# Mutational analysis of a minibinder against a DUF4832 domain-containing protein

The target was a DUF4832 domain-containing protein from Elioraea sp. Yellowstone, possibly a single domain of it.

Target sequence: MPPPASRDDETERRLAREGARRGAVQVTLRWESTADLDLYVACPSGAMISYANPRACGGELDVDMNVGLRRVRDPIENVTWPEAAAPSGTYRVLVSNLGEADGRTAAVPFLVRIKLGERIEEVRGTARSAEPRQVASFTVP

Starting minibinder sequence: MSLRERIKRALAENYRAFRSGEEPSPDEDFSPELREALRELFRESDGVPFRAPVFAPDSSELALVEFRVVREGGRRRLFISVNGRERELELRR

Modelled complex:
């Protein structure tokens, strides 16, 4: 049984800091550096939720950090679907690493959290490439 | 909005210019917003390349786009790379 969200939940702290939405289905990306990592979610239809197409298949990317001059060492990105809005099917979660402001790209550890109603799954990985790479998948019944 | 944010967003809006197998023509294929952001990059670059994936809205197929300003022989030159294929890019006023 996954633990409930708490005041010590770092993902929740960052979401609150950014005024991010919550949803019945939710995908977050957090990492620990000023690198510009980006979160992508491929819908069952093939449409991609991203900074370039922030609304697709009923979902929305509302927080996209570390792009320009505002860079922090505790960033988060967030995609949510309201109750009953996510189509049934298999979703893919991808991450890219566009690097630091000075053009350097180091491997960056990250955490993806996937919330499906009351269930929470967390996936850790390392982002190395500007090309988005699949890091997780999930199915909405 | 920072220059990098402007380029990133303008590239997203210009996804058609980067379709597989096609070489973009700035005067015909780039929006005014992308062209202006690239002129600023050309003028202001500290040599750091800009790179981002570009998608069509209904597809997960992508083009990896990179812009690089090189200083050589007292001149500045702007290069674009699309999926690893690099060429010099000339922007008219």

All structures and binding outcomes described here were predicted by computation, and none was measured.

## Val48→Tyr + Arg51→Ser + Ala52→Trp

With Val48→Tyr + Arg51→Ser + Ala52→Trp in the binder, predicted binding moved downward from the starting sequence. The mutations added aromatic bulk to a loop and the first strand and removed a positive charge. Neither sequence could be placed reliably on the target, so contacts offered no explanation, and the starting sequence remained the parent.

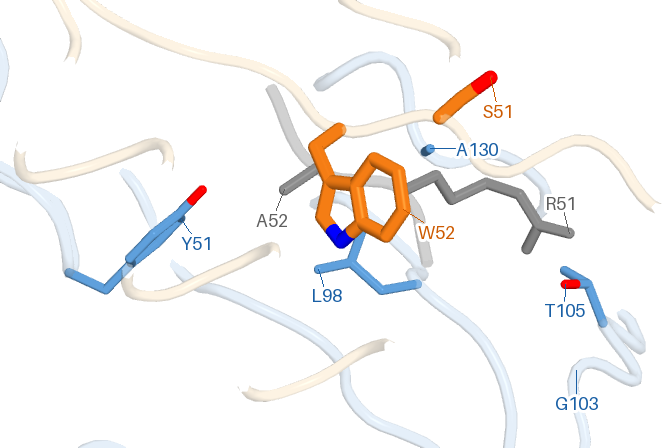
Arg51→Ser + Ala52→Trp near target Tyr51, Leu98, Gly103, Thr105 and Ala130, with old side chains in gray, new ones in orange and target residues in blue. Only one of the repeated predictions is pictured each time, with dashes for its possible hydrogen bonds; the text goes by what most predictions agree on, which may be fewer bonds.

## Glu5→Lys

Glu5→Lys was a predicted regression from the parent sequence. It reversed a charge on the binder's first helix, but the binding mode was uncertain both before and after, leaving no particular interaction to account for the decline. Glu5 was retained.

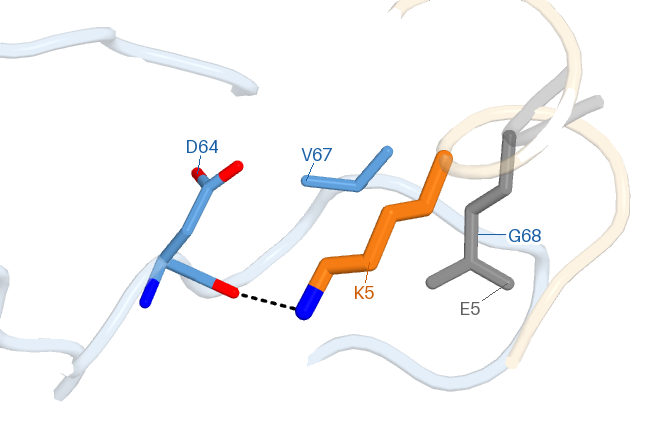
Glu5→Lys with target Asp64, Val67 and Gly68.

## Arg9→Tyr

Arg9→Tyr sent predicted binding sharply up relative to the parent sequence. The binder now adopted a well-defined position, in which Tyr9, on the first helix, rested against target Tyr51 and Val67 and formed a hydrogen bond with target Asp64. Tyrosine probably suited this loop region because its ring could cover nonpolar surface while its hydroxyl reached a carboxylate. This design became the parent sequence.

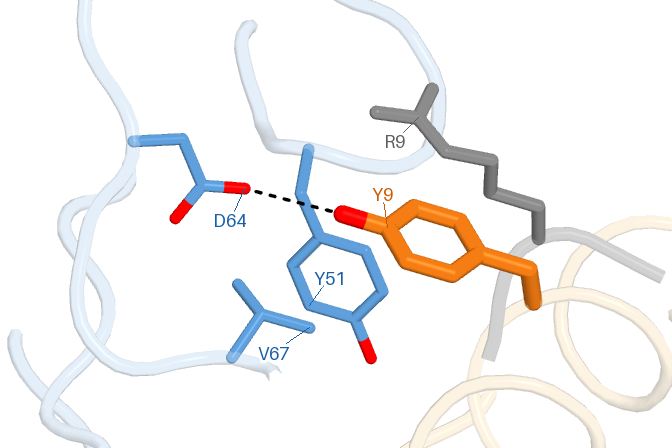
Arg9→Tyr with target Tyr51, Asp64 and Val67.

## Tyr9→Ile

Once Tyr9→Ile was made, the modelled interaction with the target was undermined. Isoleucine kept neither the contacts with target Tyr51 and Val67 nor the hydrogen bond to target Asp64, and found no lasting partner. Hydrophobicity alone seemed insufficient in a side chain that was shorter and lacked a hydroxyl, and Tyr9 stayed.

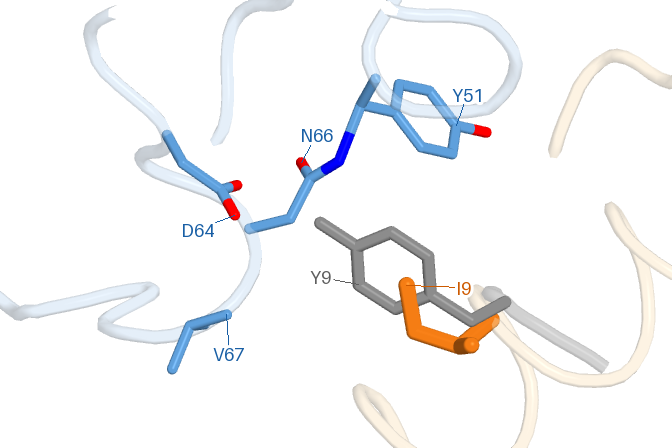
Tyr9→Ile with target Tyr51, Asp64, Asn66 and Val67.

## Lys8→Tyr

For Lys8→Tyr, the predicted direction of binding was steeply downward. In the parent sequence, this first-helix lysine formed salt bridges with Asp36 and Asp38 on a target strand and lay against target Tyr51 and Leu98. With tyrosine, the binder had no dependable placement. The site apparently called for a positive charge on a slender aliphatic stem, which a neutral ring could not supply. The mutation was discarded.

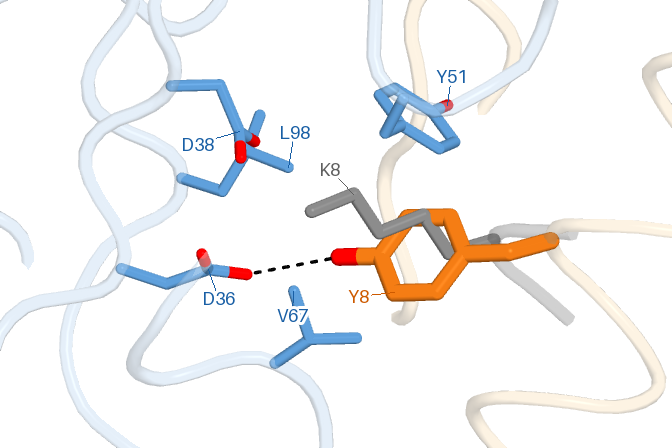
Lys8→Tyr with target Asp36, Asp38, Tyr51, Val67 and Leu98.

## Ser59→Asp

Ser59→Asp represented a step back from the parent sequence in predicted binding. Ser59, in a binder loop, only grazed target Gly46 and Met48, and aspartate kept just the faint contact with Gly46. So small a difference did not readily explain the result, although a charge without a partner may have been costly. Serine was kept.

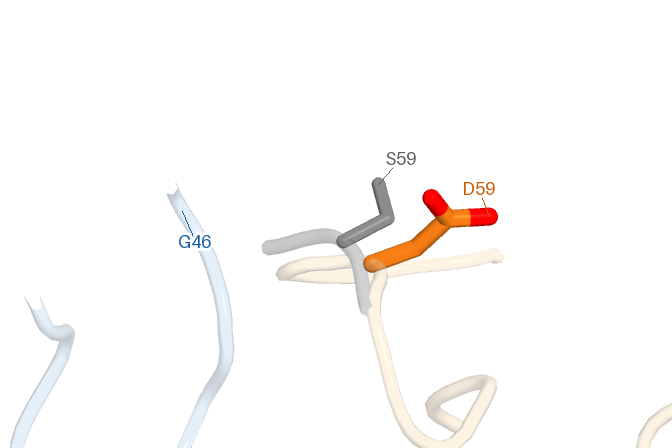
Ser59→Asp with target Gly46.

## Tyr9→Met + Leu62→Phe + Leu64→Phe

Tyr9→Met + Leu62→Phe + Leu64→Phe brought predicted binding down against the parent sequence. Met9 still touched target Tyr51 but lost target Val67 and the hydrogen bond to target Asp64. In a binder loop, Phe62 added target Glu131 to the leucine's contact with Pro132, while Phe64, on the second strand, met target Ala130 and Glu131 as leucine had. The loss of Tyr9 was a plausible cause, but the combination could not separate the effects, and it was not carried forward.

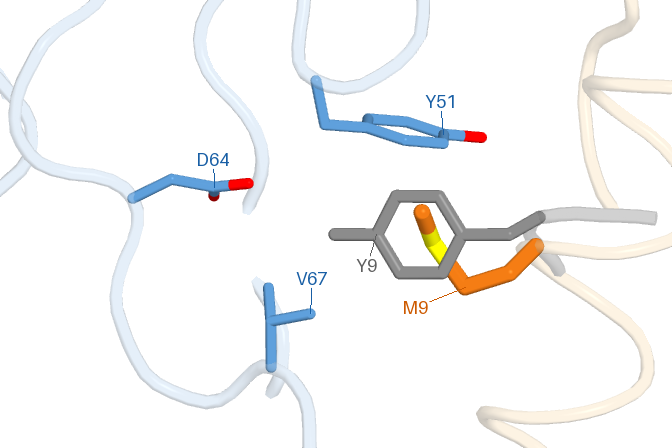
Tyr9→Met with target Tyr51, Asp64 and Val67.

## Tyr9→Ala

Once Tyr9→Ala was introduced, the predicted interaction was severely undermined. A methyl group could replace neither the ring's contacts with target Tyr51 and Val67 nor the hydrogen bond to target Asp64, and the binder lost its defined position. This suggested that Tyr9 anchored the complex, and the parent sequence was unchanged.

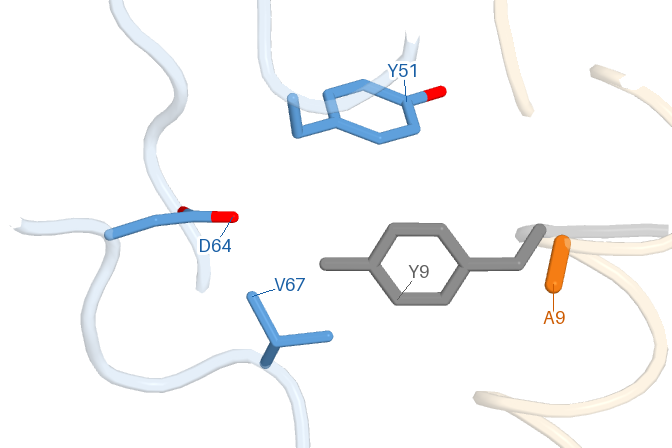
Tyr9→Ala with target Tyr51, Asp64 and Val67.

## Lys8→Arg + Tyr9→Ala + Leu64→Tyr

Under Lys8→Arg + Tyr9→Ala + Leu64→Tyr, predicted binding turned strongly downward. No reliable arrangement remained in which to follow the salt bridges of Lys8, the contacts of Tyr9, or those of binder Leu64 with target Ala130 and Glu131. Because Tyr9→Ala alone had been similarly disruptive, this discarded design revealed little about the other mutations, including whether arginine could replace Lys8.

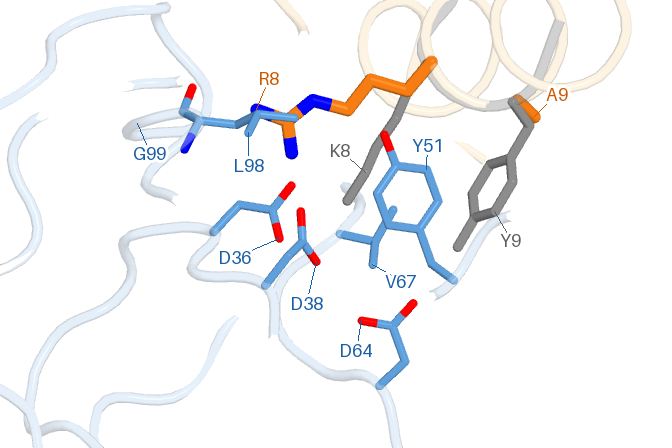
Lys8→Arg + Tyr9→Ala, laid onto the parent's pose, with target Asp36, Asp38, Tyr51, Asp64, Val67 and Leu98.

## Ala37→Leu + Phe55→His + Arg92→Phe

Ala37→Leu + Phe55→His + Arg92→Phe was a predicted improvement on the parent sequence. Binder positions 37, in the second helix, and 92, in a loop, had no persistent contact with the target before or after. At loop position 55, phenylalanine had lain against target Tyr40, Met48 and Pro132, whereas histidine kept Met48 and formed a hydrogen bond with target Ser50.

Nearby, binder Pro57 and Ser59 gained main-chain hydrogen bonds to the backbone of target Met48 and Gly46, respectively, and binder Arg4 reached target Asp102. A smaller, polar ring may have let the loop settle along the target strand, although no design isolated its contribution. All three mutations entered the parent sequence.

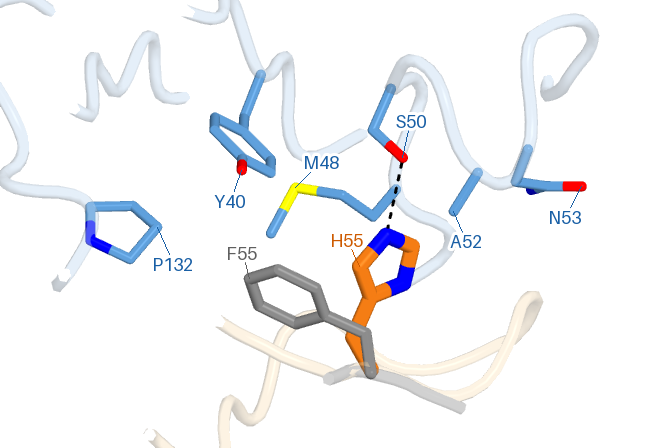
Phe55→His with target Tyr40, Met48, Ser50, Ala52, Asn53 and Pro132.

## Pro53→Arg

Pro53→Arg drove predicted binding far down relative to the parent sequence. Pro53, in the binder's first strand, had nestled against target Tyr40 and Pro132, and with arginine the binder could no longer be positioned with confidence. A long, charged side chain probably fitted poorly against these rings, and proline's restraint on the backbone was also lost. Pro53 was retained.

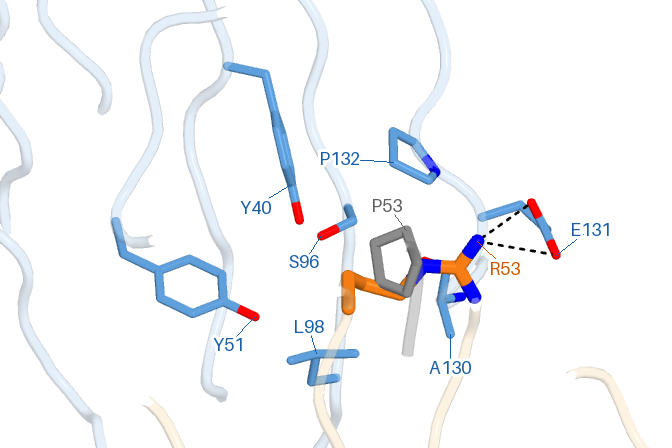
Pro53→Arg with target Tyr40, Tyr51, Leu98, Ala130, Glu131 and Pro132.

## Glu5→Tyr

Once Glu5→Tyr was in place, the computed interaction was greatly undermined. Tyrosine preserved the contacts with target Val67 and Gly68 but not the glutamate's hydrogen bond to the Gly68 backbone. Binder Pro53 gained a backbone hydrogen bond to target Tyr51, while binder Arg4 left target Asp102 and binder Pro57 lost its main-chain bond to target Met48. The ring seemed to have shifted the binder as a whole, and the mutation was dropped.

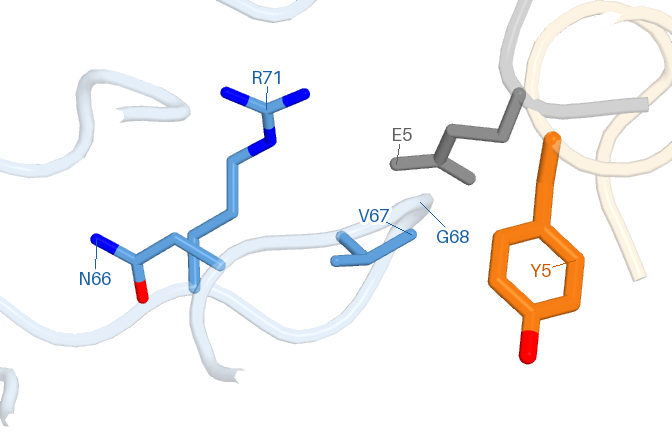
Glu5→Tyr with target Asn66, Val67, Gly68 and Arg71.

## Arg4→Tyr

The predicted effect of Arg4→Tyr on binding was markedly downward. Arg4, on the first helix, had lain against target Asp102 and Gly103. Tyrosine instead formed a hydrogen bond with target Asp36 and met target Val67 and Gly68, while binder Glu5 lost its bond to Gly68.

Further away, binder Val48 moved from target Gly103 to Asp102, binder Leu64 lost target Glu131, and binder Arg51 and Pro53 gained hydrogen bonds to target Thr105 and Tyr51, respectively. Tyr4 may have intruded on sites already served by Glu5 and Lys8. Arg4 remained in the parent sequence.

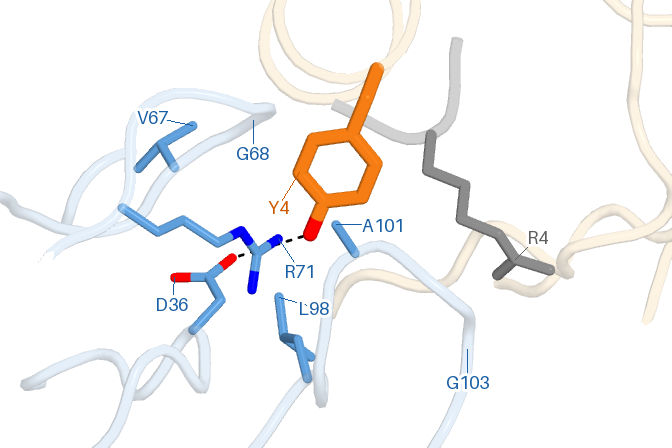
Arg4→Tyr with target Asp36, Val67, Gly68, Arg71, Leu98, Ala101 and Gly103.

## Glu5→Arg

Glu5→Arg was a large predicted regression from the parent sequence. Arginine exchanged the glutamate's contacts with target Val67 and Gly68 for a salt bridge with target Asp36 and hydrogen bonds to target Asn66, including its backbone. Meanwhile, binder Pro57 and Ser59 lost their main-chain bonds to the target strand, and binder Arg4 lost target Asp102. Attractive local contacts thus appeared to come at the expense of the overall fit. Glu5 was kept, having outperformed lysine, tyrosine and arginine, all of them longer and none acidic.

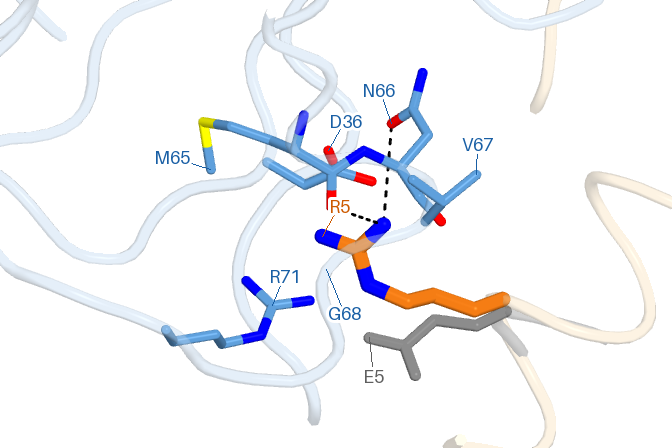
Glu5→Arg with target Asp36, Met65, Asn66, Val67, Gly68 and Arg71.

## Tyr9→Val

With Tyr9→Val, predicted binding was down substantially against the parent sequence. Valine made no sustained contact where tyrosine had engaged target Tyr51, Val67 and Asp64. Binder Arg4 and Glu5 also lost interactions with the target loops, and new contacts from binder Pro53 and His55 did not compensate. Like isoleucine and alanine, valine was presumably too short to hold the helix in place, so Tyr9 was retained.

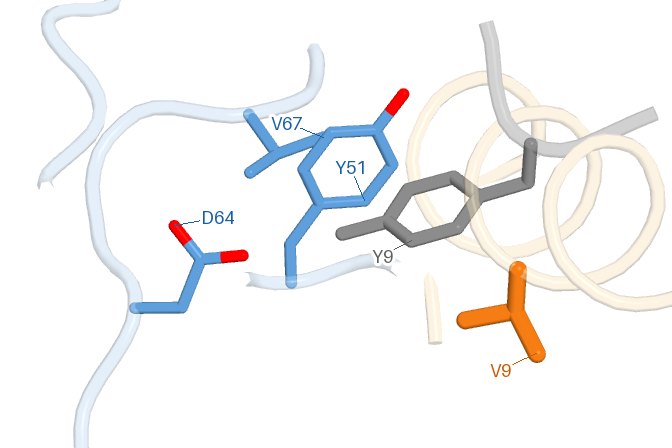
Tyr9→Val with target Tyr51, Asp64 and Val67.

## Leu62→Phe

Once Leu62→Phe was made on its own, the predicted interaction was strengthened. Phenylalanine kept the leucine's contacts with target Met48 and Pro132 and extended to target Tyr40. The broader ring probably covered this hydrophobic patch more fully, outweighing the contacts lost between binder Arg4, Pro53 and Ser60 and target Asp102, Tyr40 and Met48, respectively.

This design became the parent sequence. Its earlier companions, Tyr9→Met + Leu64→Phe, may have masked the benefit, although the parent at that stage also still carried Phe55 beside the same patch.

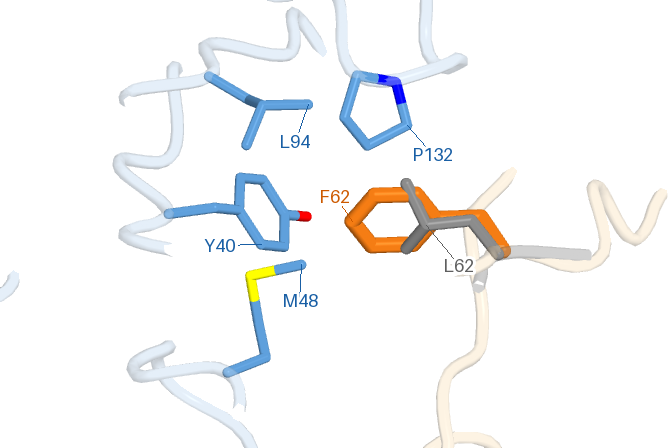
Leu62→Phe with target Tyr40, Met48, Leu94 and Pro132.

## Pro53→Met

For Pro53→Met, predicted binding shifted far downward. Methionine maintained the contact with target Pro132, added target Ala130 and formed a backbone hydrogen bond to target Tyr51. However, binder Lys8 lost target Leu98, binder Ser59 lost its main-chain bond to target Gly46, and the contacts of binder Val48 and His55 shifted. Since neutral methionine and charged arginine both fared badly, proline's compactness or rigidity seemed to matter, and it was kept.

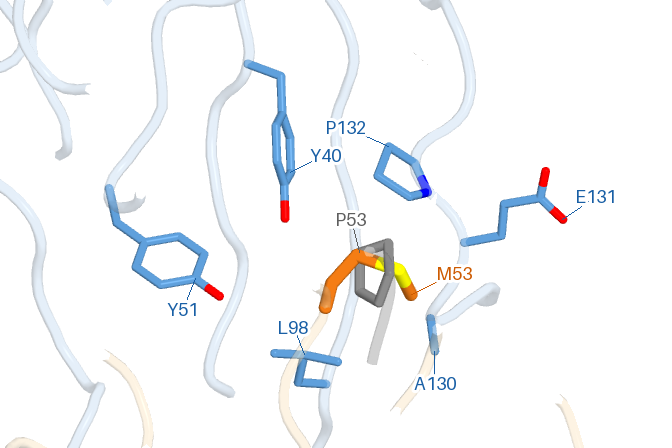
Pro53→Met with target Tyr40, Tyr51, Leu98, Ala130, Glu131 and Pro132.

## Val48→Ala

Val48→Ala brought essentially no predicted change from the parent sequence. Valine, in a binder loop, had touched target Gly103, whereas alanine only brushed target Asp102. This contact therefore appeared to contribute little, and the parent sequence stood.

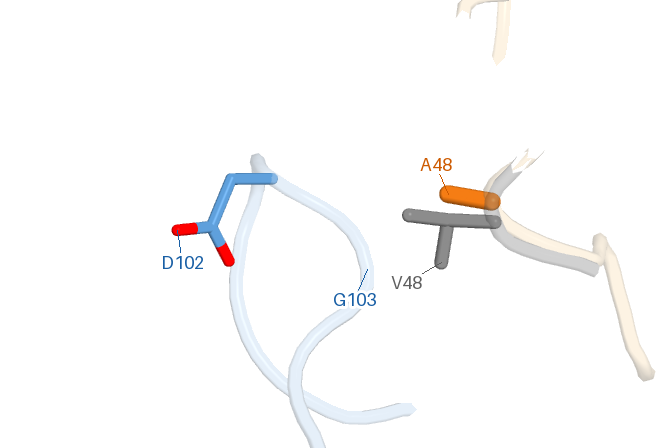
Val48→Ala with target Asp102 and Gly103.

## The resulting binder and the target's preferences

The best design carried Arg9→Tyr + Ala37→Leu + Phe55→His + Leu62→Phe + Arg92→Phe. Its predicted binding far exceeded that of the starting sequence, and its interface was modelled with confidence.

Final sequence: MSLRERIKYALAENYRAFRSGEEPSPDEDFSPELRELLRELFRESDGVPFRAPVHAPDSSEFALVEFRVVREGGRRRLFISVNGRERELELFR

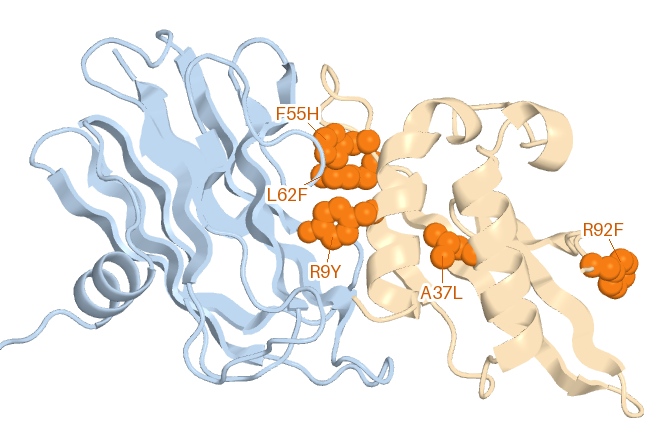
The final complex, with the target in pale blue, the binder in pale orange and side chains that differ from the start as orange spheres.

On the binder's first helix, the predictions favored a long aromatic side chain with a hydrogen-bonding tip at position 9, where tyrosine joined target Tyr51 and Asp64. They also favored lysine at position 8, paired with target Asp36 and Asp38, glutamate at position 5, beside target Val67 and Gly68, and arginine over tyrosine at position 4.

Further along the binder, they favored compact Pro53 against target Pro132 and aromatic Phe62 over target Tyr40, Met48 and Pro132. Between these, His55 bonded to target Ser50, though its individual benefit was untested, and Pro57, Ser59 and Ser60 paired through their backbones with target Met48 and Gly46. Binder Leu64 lay against target Ala130 and Glu131, while position 48 tolerated either valine or alanine.

The changes to avoid, according to the predictions, were short aliphatic residues at binder position 9, tyrosine at 4, 5 or 8, a positive charge at 5, long flexible side chains at 53 and aspartate at 59. New local contacts were generally not favored when they displaced the first helix or loosened the backbone pairing with the target strand.